A nanobody against TusD, substitution by substitution

The starting design was a 113-residue nanobody, modelled against the sulfurtransferase complex subunit TusD from Buchnera aphidicola. No binding was measured, and every structure and outcome here is a computed prediction.

Target sequence: MKFTIIVSSGIEKQGLISAYLFSYHLLKLKHKLIGVFFYSEGVLNSNSMILKKEKKLDVICKWEFLSNKFHFPLHICSNAGLRKGILSNVDAGILGFQEGNLRNSFQYSGLSEWFALVSKCDRMIHF

Starting nanobody: QVQLQESGGGLVQAGGSLRLSCAASGNVSSIFIMGWYRQAPGKEREFVAAIMRDGGTGYADSVKGRFTISRDNAKNTVYLQMNSLKPEDTAVYYCASDMPNYWGQGTQVTVSS

Here is the predicted structure of the unmutated complex.
Amino acid sequence: MKFTIIVSSGIEKQGLISAYLFSYHLLKLKHKLIGVFFYSEGVLNSNSMILKKEKKLDVICKWEFLSNKFHFPLHICSNAGLRKGILSNVDAGILGFQEGNLRNSFQYSGLSEWFALVSKCDRMIHF
Amino acid sequence: QVQLQESGGGLVQAGGSLRLSCAASGNVSSIFIMGWYRQAPGKEREFVAAIMRDGGTGYADSVKGRFTISRDNAKNTVYLQMNSLKPEDTAVYYCASDMPNYWGQGTQVTVSS
Repeated sequence: MKFTIIVSSGIEKQGLISAYLFSYHLLKLKHKLIGVFFYSEGVLNSNSMILKKEKKLDVICKWEFLSNKFHFPLHICSNAGLRKGILSNVDAGILGFQEGNLRNSFQYSGLSEWFALVSKCDRMIHF
Repeated sequence: QVQLQESGGGLVQAGGSLRLSCAASGNVSSIFIMGWYRQAPGKEREFVAAIMRDGGTGYADSVKGRFTISRDNAKNTVYLQMNSLKPEDTAVYYCASDMPNYWGQGTQVTVSS
């Protein structure tokens, strides 16, 4: 089956961990993950400047490893990201900052682009 | 369980308007996303418009400026206002959500030239 996943859960929330475990298991079962989309509070997970108290429990690093190994994109909602202070290097430059705080493994996506990807999947799951 | 019911389809002349409705029932408090997809005969299903619980919206390029999606949270209903309709908009329109049975049953929209 082909899946898309939305994560609206913020930093170090159970929903983020549950989404990761679900994604890990579906990939182990040879299903396809078309992409993961971070929205609302979920966009904060892409902040490169967040201090992690327990590095060995850093769920975002686990997400990045999984995304790289199984070749699926990590998207954040561009509008939600901008509203919550997540800036690409391009946007940061436009606003007069030296650099952005969007983790390199994440890429901006609009709601329209994401919903178009959903048309290609069998299941859409929200955490 | 969530059930989705589409309504408002029909036959309309090119340039005309229709308003589609999608009413959700059941465990509606867990719905985060509702939207519309369409499928014309012999073609693949394509995205039309969708709305998030917080009001964020997305539209396919082919309908931007002509279609407007909105949500009435009190009625758990999503509306698609379709203006300036074209024959190319002819399709079965499906309501979808992030709950089980992702797709609704569909409502036919036919735009005559």

Numbering runs sequentially along each chain, without an antibody scheme. The nanobody's I33, F47, A50 and M52 surrounded F115, on a target helix. Its F32 and D98 lay against the target's H126, while D54 hydrogen-bonded to the target's Y39 and the backbone of Y59 to the target's S112. Framework residues Y37 and R45 made hydrogen bonds to the target backbone.

The first mutant, D54->W in CDR2, underperformed the starting design by a wide margin in silico. The aspartate had packed and hydrogen-bonded with the target's Y39, whereas the mutant could not be placed reliably. A bulky indole probably suited this polar contact poorly.

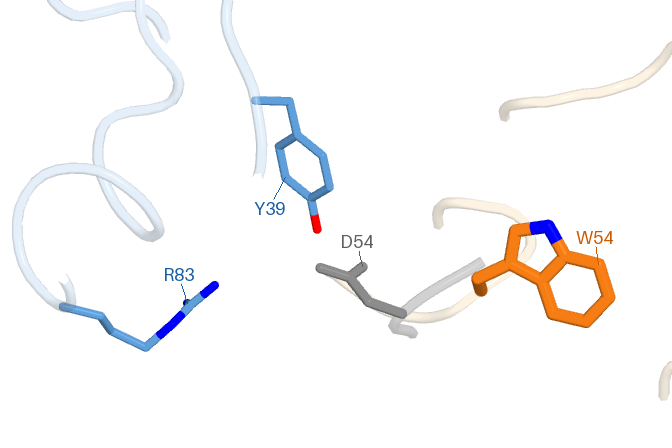
D54->W near the target's Y39 and R83, with the old side chain gray, the new one orange and target residues blue. Throughout, dashed lines are the polar contacts of just the one model drawn; a bond that most other predictions lack is treated as absent in the text.

Combining I33->F, T57->S and P100->A outperformed the start in silico and gave the best design so far. At position 33, the ring kept the target's F115 and M124 but exchanged I6 for W114. Residue 57 only grazed the target, and residue 100 had no persistent contact before or after. This mutant alone could not show which substitution helped.

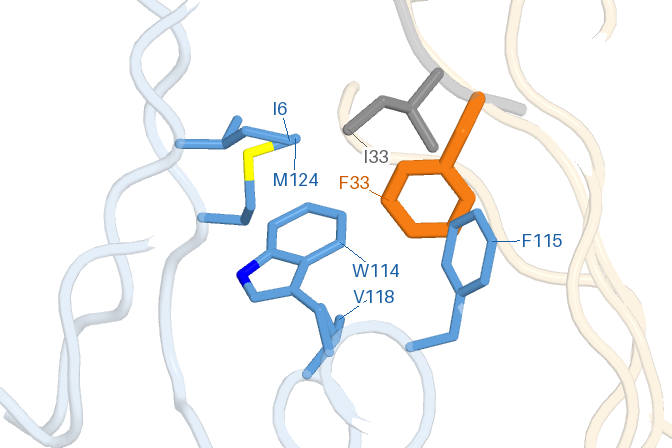
I33->F among the target's I6, W114, F115, V118 and M124.

With F32->E, A50->D and D54->Y, the design underperformed badly in silico. No dependable binding arrangement emerged. F32 had packed against the target's I6 and H126, and A50 against its F115, so charges there may have been costly to bury. The aspartate that bonded to the target's Y39 was also gone.

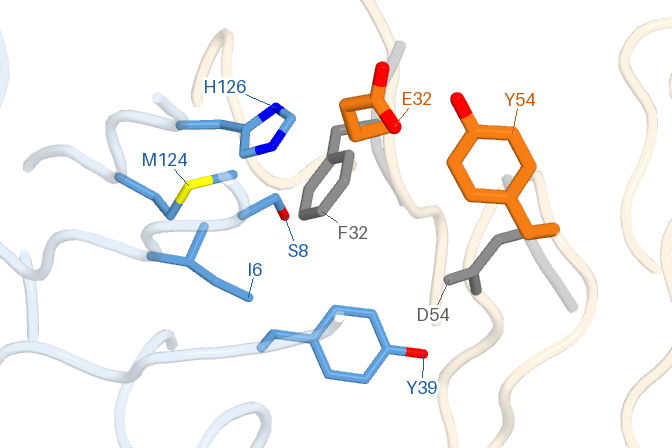
F32->E and D54->Y, overlaid on the earlier pose, near the target's I6, Y39 and H126.

The mutant carrying F32->L, G56->N and Y102->T underperformed in silico. L32 kept the target's I6 and H126 and added Y39, N56 remained peripheral, and T102 reached the target's R123. However, the nanobody shifted, parting its F47 from the target's A116 and its M52 from W114. New contacts did not guarantee a better design.

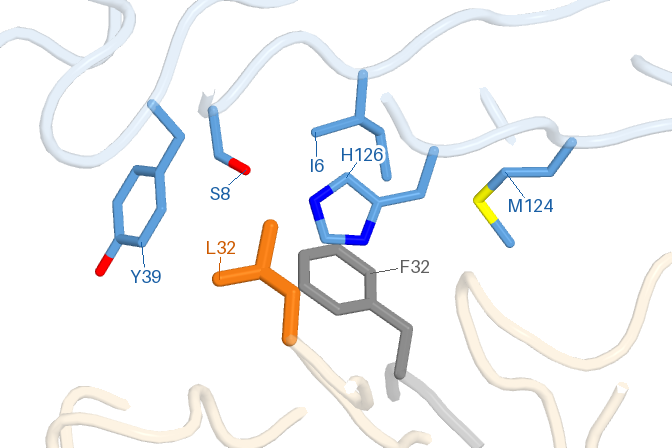
F32->L beside the target's I6, Y39, M124 and H126.

Pairing F33->L with M52->R led to severe underperformance in silico. The model found no convincing placement. Both original side chains had touched the target's W114 and F115, and M52 also its Y39 and L111. Arginine plausibly fitted badly in so hydrophobic a setting, although the leucine could have contributed.

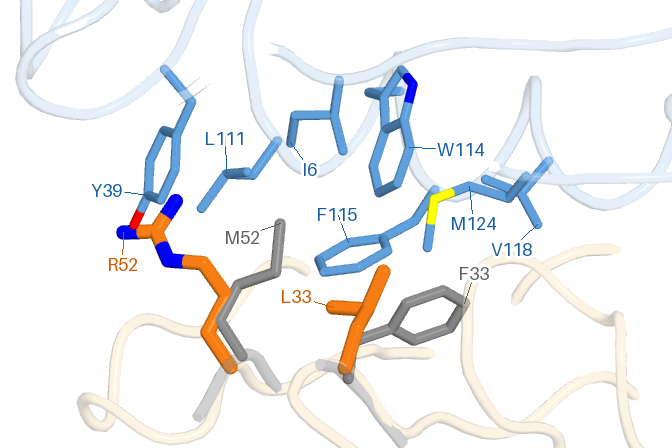
M52->R and F33->L, overlaid on the earlier pose, near the target's L111, W114 and F115.

F32->N, F33->I and M52->W together also fell far short, underperforming the best design so far in silico. Their contacts could not be assigned with confidence. Asparagine offered less nonpolar surface to the target's I6, and rigid tryptophan may not have fitted where flexible methionine had lain against the target's L111 and F115.

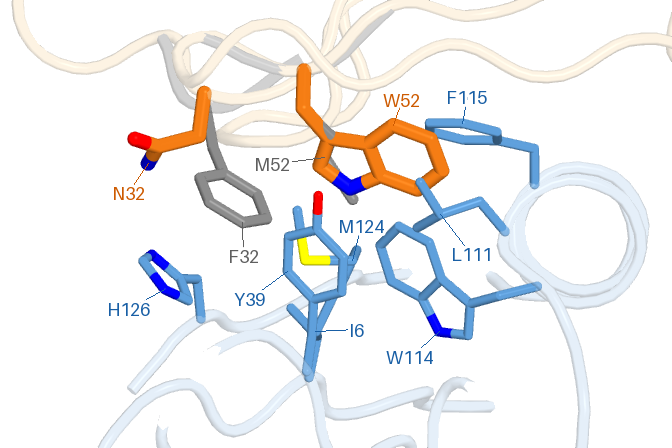
M52->W and F32->N, overlaid on the earlier pose, near the target's I6, L111, F115 and H126.

The next mutant, F33->L with Y102->K, underperformed heavily in silico. L33 retained the target's F115 and M124 but lost W114, and the nanobody's F47 lost the target's S112. Neither residue at 102 made lasting contact. These modest changes did not explain so large a drop.

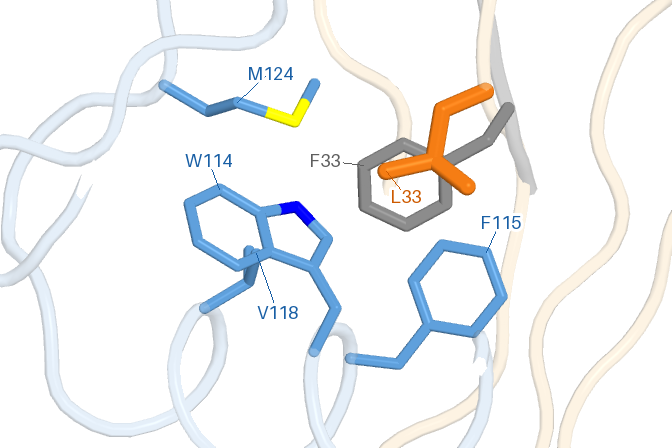
F33->L facing the target's W114, F115, V118 and M124.

On its own, F33->I outperformed the best design so far in silico and replaced it. Isoleucine gave up the target's W114 and regained I6, suggesting that its compact, branched shape fitted better than the ring. The nanobody's E44 gained a salt bridge with the target's K120, and its Y37 moved a hydrogen bond from the backbone of the target's F115 to that of S119. Only T57->S and P100->A now differed from the start, so one or both accounted for the earlier gain.

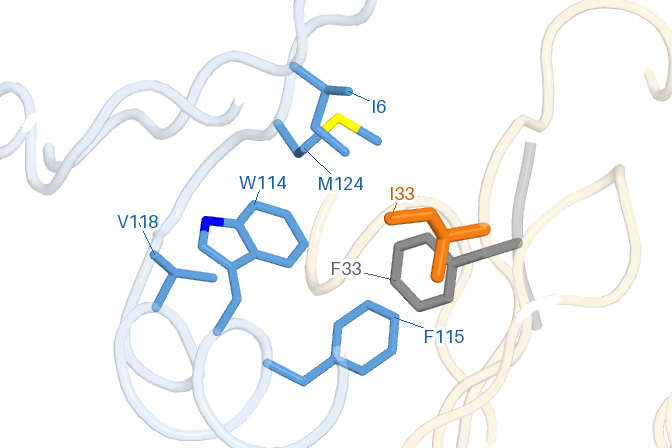
F33->I among the target's I6, W114, F115 and M124.

Y59->H performed about level with the best design so far in silico and was not kept. The hydrogen bond to the target's S112 survived, as expected for one made by the nanobody's backbone.

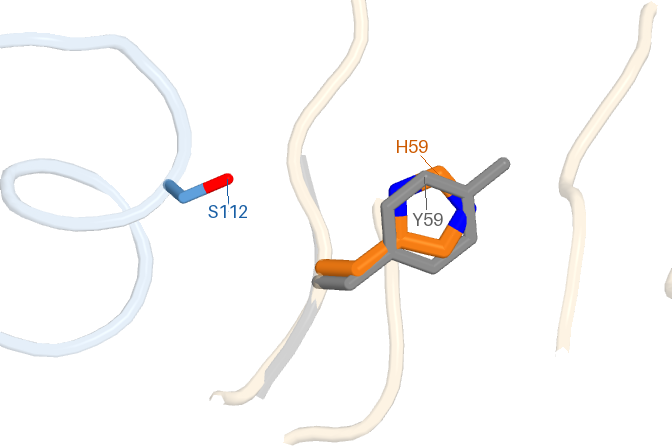
Y59->H next to the target's S112.

G56->A likewise made no appreciable difference in silico and was left behind. Alanine, like glycine, only brushed the target's Y39 and L111, so there appeared to be room for a methyl group but little to gain from it.

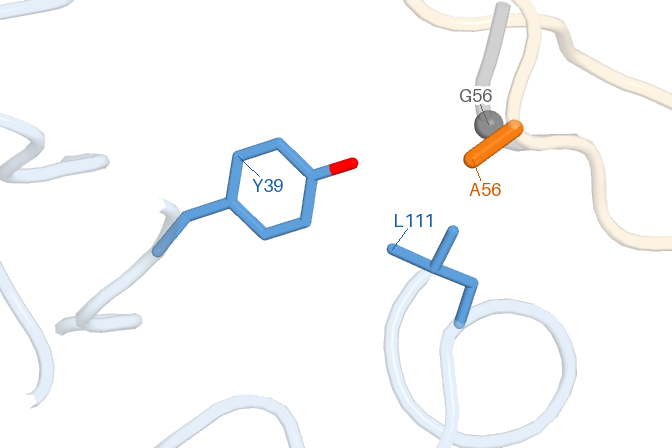
G56->A near the target's Y39 and L111.

A mutant with A50->T, S57->V and G58->N underperformed sharply in silico. Its position on the target was uncertain. A50 had rested on the target's F115, with S57 and G58 skimming the same helix, so larger side chains may have crowded a close approach.

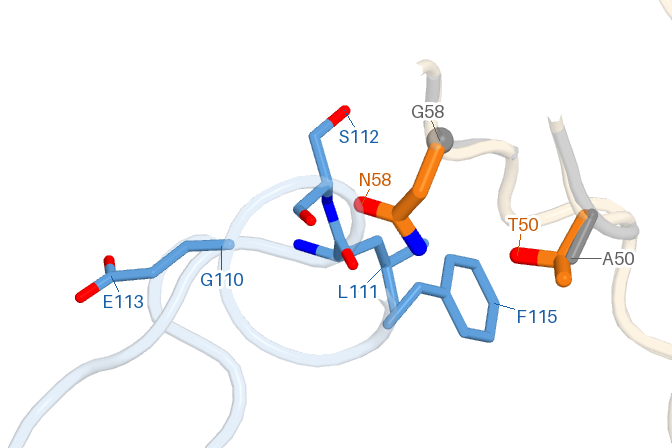
G58->N and A50->T, overlaid on the earlier pose, by the target's L111, S112 and F115.

Substituting F32->L, Y59->L and D98->V produced another large underperformance in silico. No trustworthy complex was predicted. The original residues had met the target at I6, Y39 and H126 (position 32), S112 (59) and M124 (98). Losing the polar group at 98 or the ring at 59 might have mattered, but neither was tested alone.

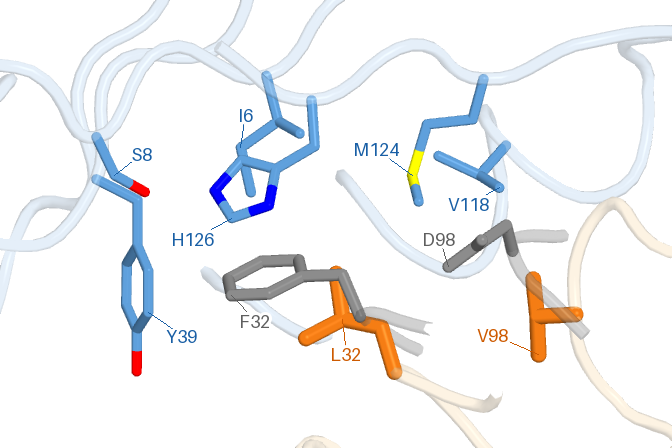
F32->L and D98->V near the target's I6, M124 and H126.

G56->M with D98->I underperformed greatly in silico. Again the model settled on no clear arrangement. Methionine was much longer than the alanine tolerated near the target's Y39 and L111, and isoleucine put another branched, nonpolar side chain where aspartate had met the target's M124. Either could have been responsible.

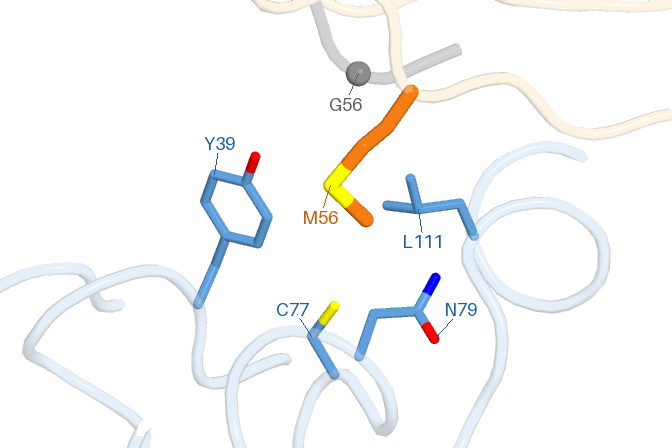
G56->M near the target's Y39, C77, N79 and L111.

When A50->I, G58->L and D98->N were combined, the mutant underperformed by a long way in silico. It lacked a reliable docking position. Asparagine preserved the size of the residue beside the target's M124, making added bulk at 50 and 58, close to the target's F115, the likelier cause.

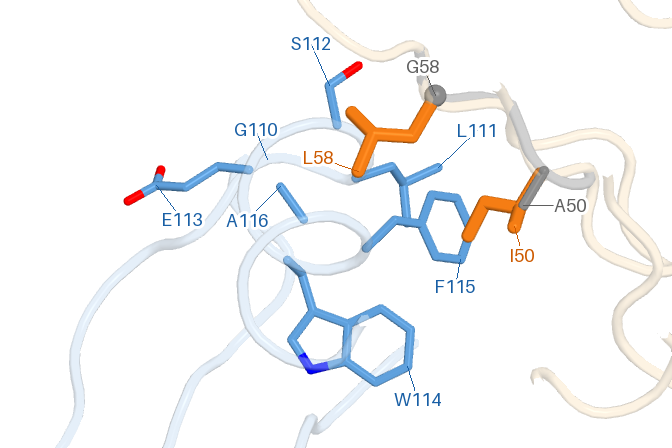
G58->L and A50->I, overlaid on the earlier pose, by the target's L111, S112 and F115.

The pair F32->L and D98->N outperformed the best design so far in silico and was carried forward. L32 kept the target's I6 and H126 while trading Y39 for M124. N98 still packed on M124, and the nanobody's M52 regained the target's L111. Leucine may have fitted these strands better, or a neutral amide may have been easier to bury. Both had appeared in underperforming mutants, which showed how companion substitutions can obscure a useful one.

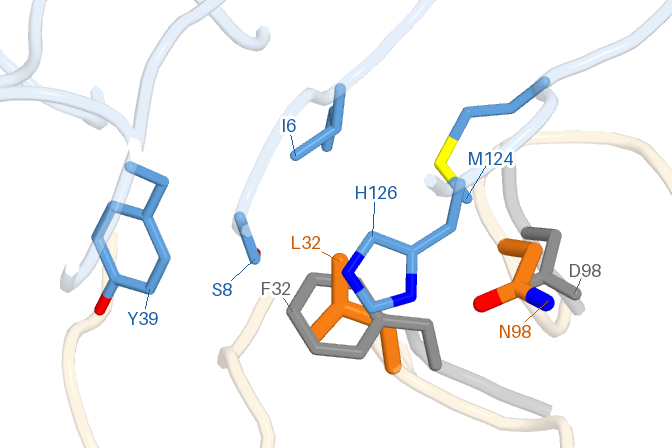
F32->L and D98->N beside the target's I6, Y39, M124 and H126.

L32->N with D54->E underperformed substantially in silico. N32 hydrogen-bonded to the target's H126 but lost I6 and M124. E54 gained a salt bridge with the target's R83 but lost the hydrogen bond to Y39. The new polar contacts apparently did not compensate for those given up.

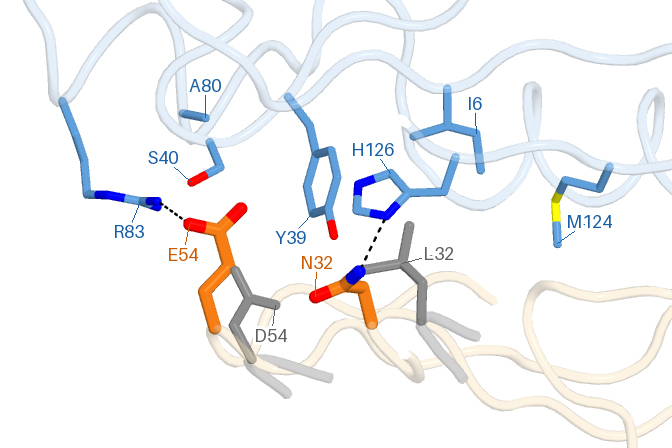
L32->N and D54->E near the target's I6, Y39, R83, M124 and H126.

The best design overall carried F32->L, T57->S, D98->N and P100->A. It far outperformed the start in silico, with a confidently predicted interface in which CDR3 residues 98 to 101 lay along the target's C121, D122 and M124.

Final nanobody: QVQLQESGGGLVQAGGSLRLSCAASGNVSSILIMGWYRQAPGKEREFVAAIMRDGGSGYADSVKGRFTISRDNAKNTVYLQMNSLKPEDTAVYYCASNMANYWGQGTQVTVSS

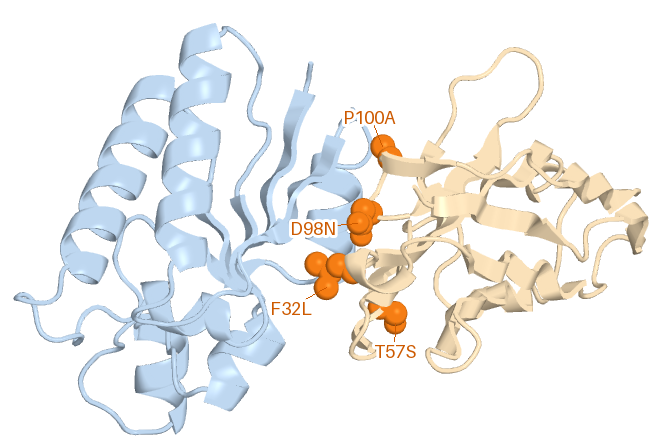
The final complex, with the target pale blue, the nanobody pale orange and side chains that differ from the start as orange spheres.

The predictions favor a binder that covers the target's F115 and neighboring I6, L111 and M124 with moderately sized hydrophobic side chains: leucine at 32, isoleucine at 33 and methionine at 52, supported by F47. They favor small residues at 50 and 56 to 58, aspartate at 54 for the target's Y39, and a small polar residue such as asparagine at 98. Serine at 57 and alanine at 100 are best kept together. At the rim, the binder's Y37, E44 and R45 engage the target's S119 and K120, while position 59 bonds through its backbone and accepts tyrosine or histidine. Tryptophan at 54 is best avoided. So, on the weaker evidence of combined substitutions, are polar or charged residues at 32, leucine at 33, charge or bulk at 50 and 52, large residues at 56 and 58, and branched hydrophobic residues at 98.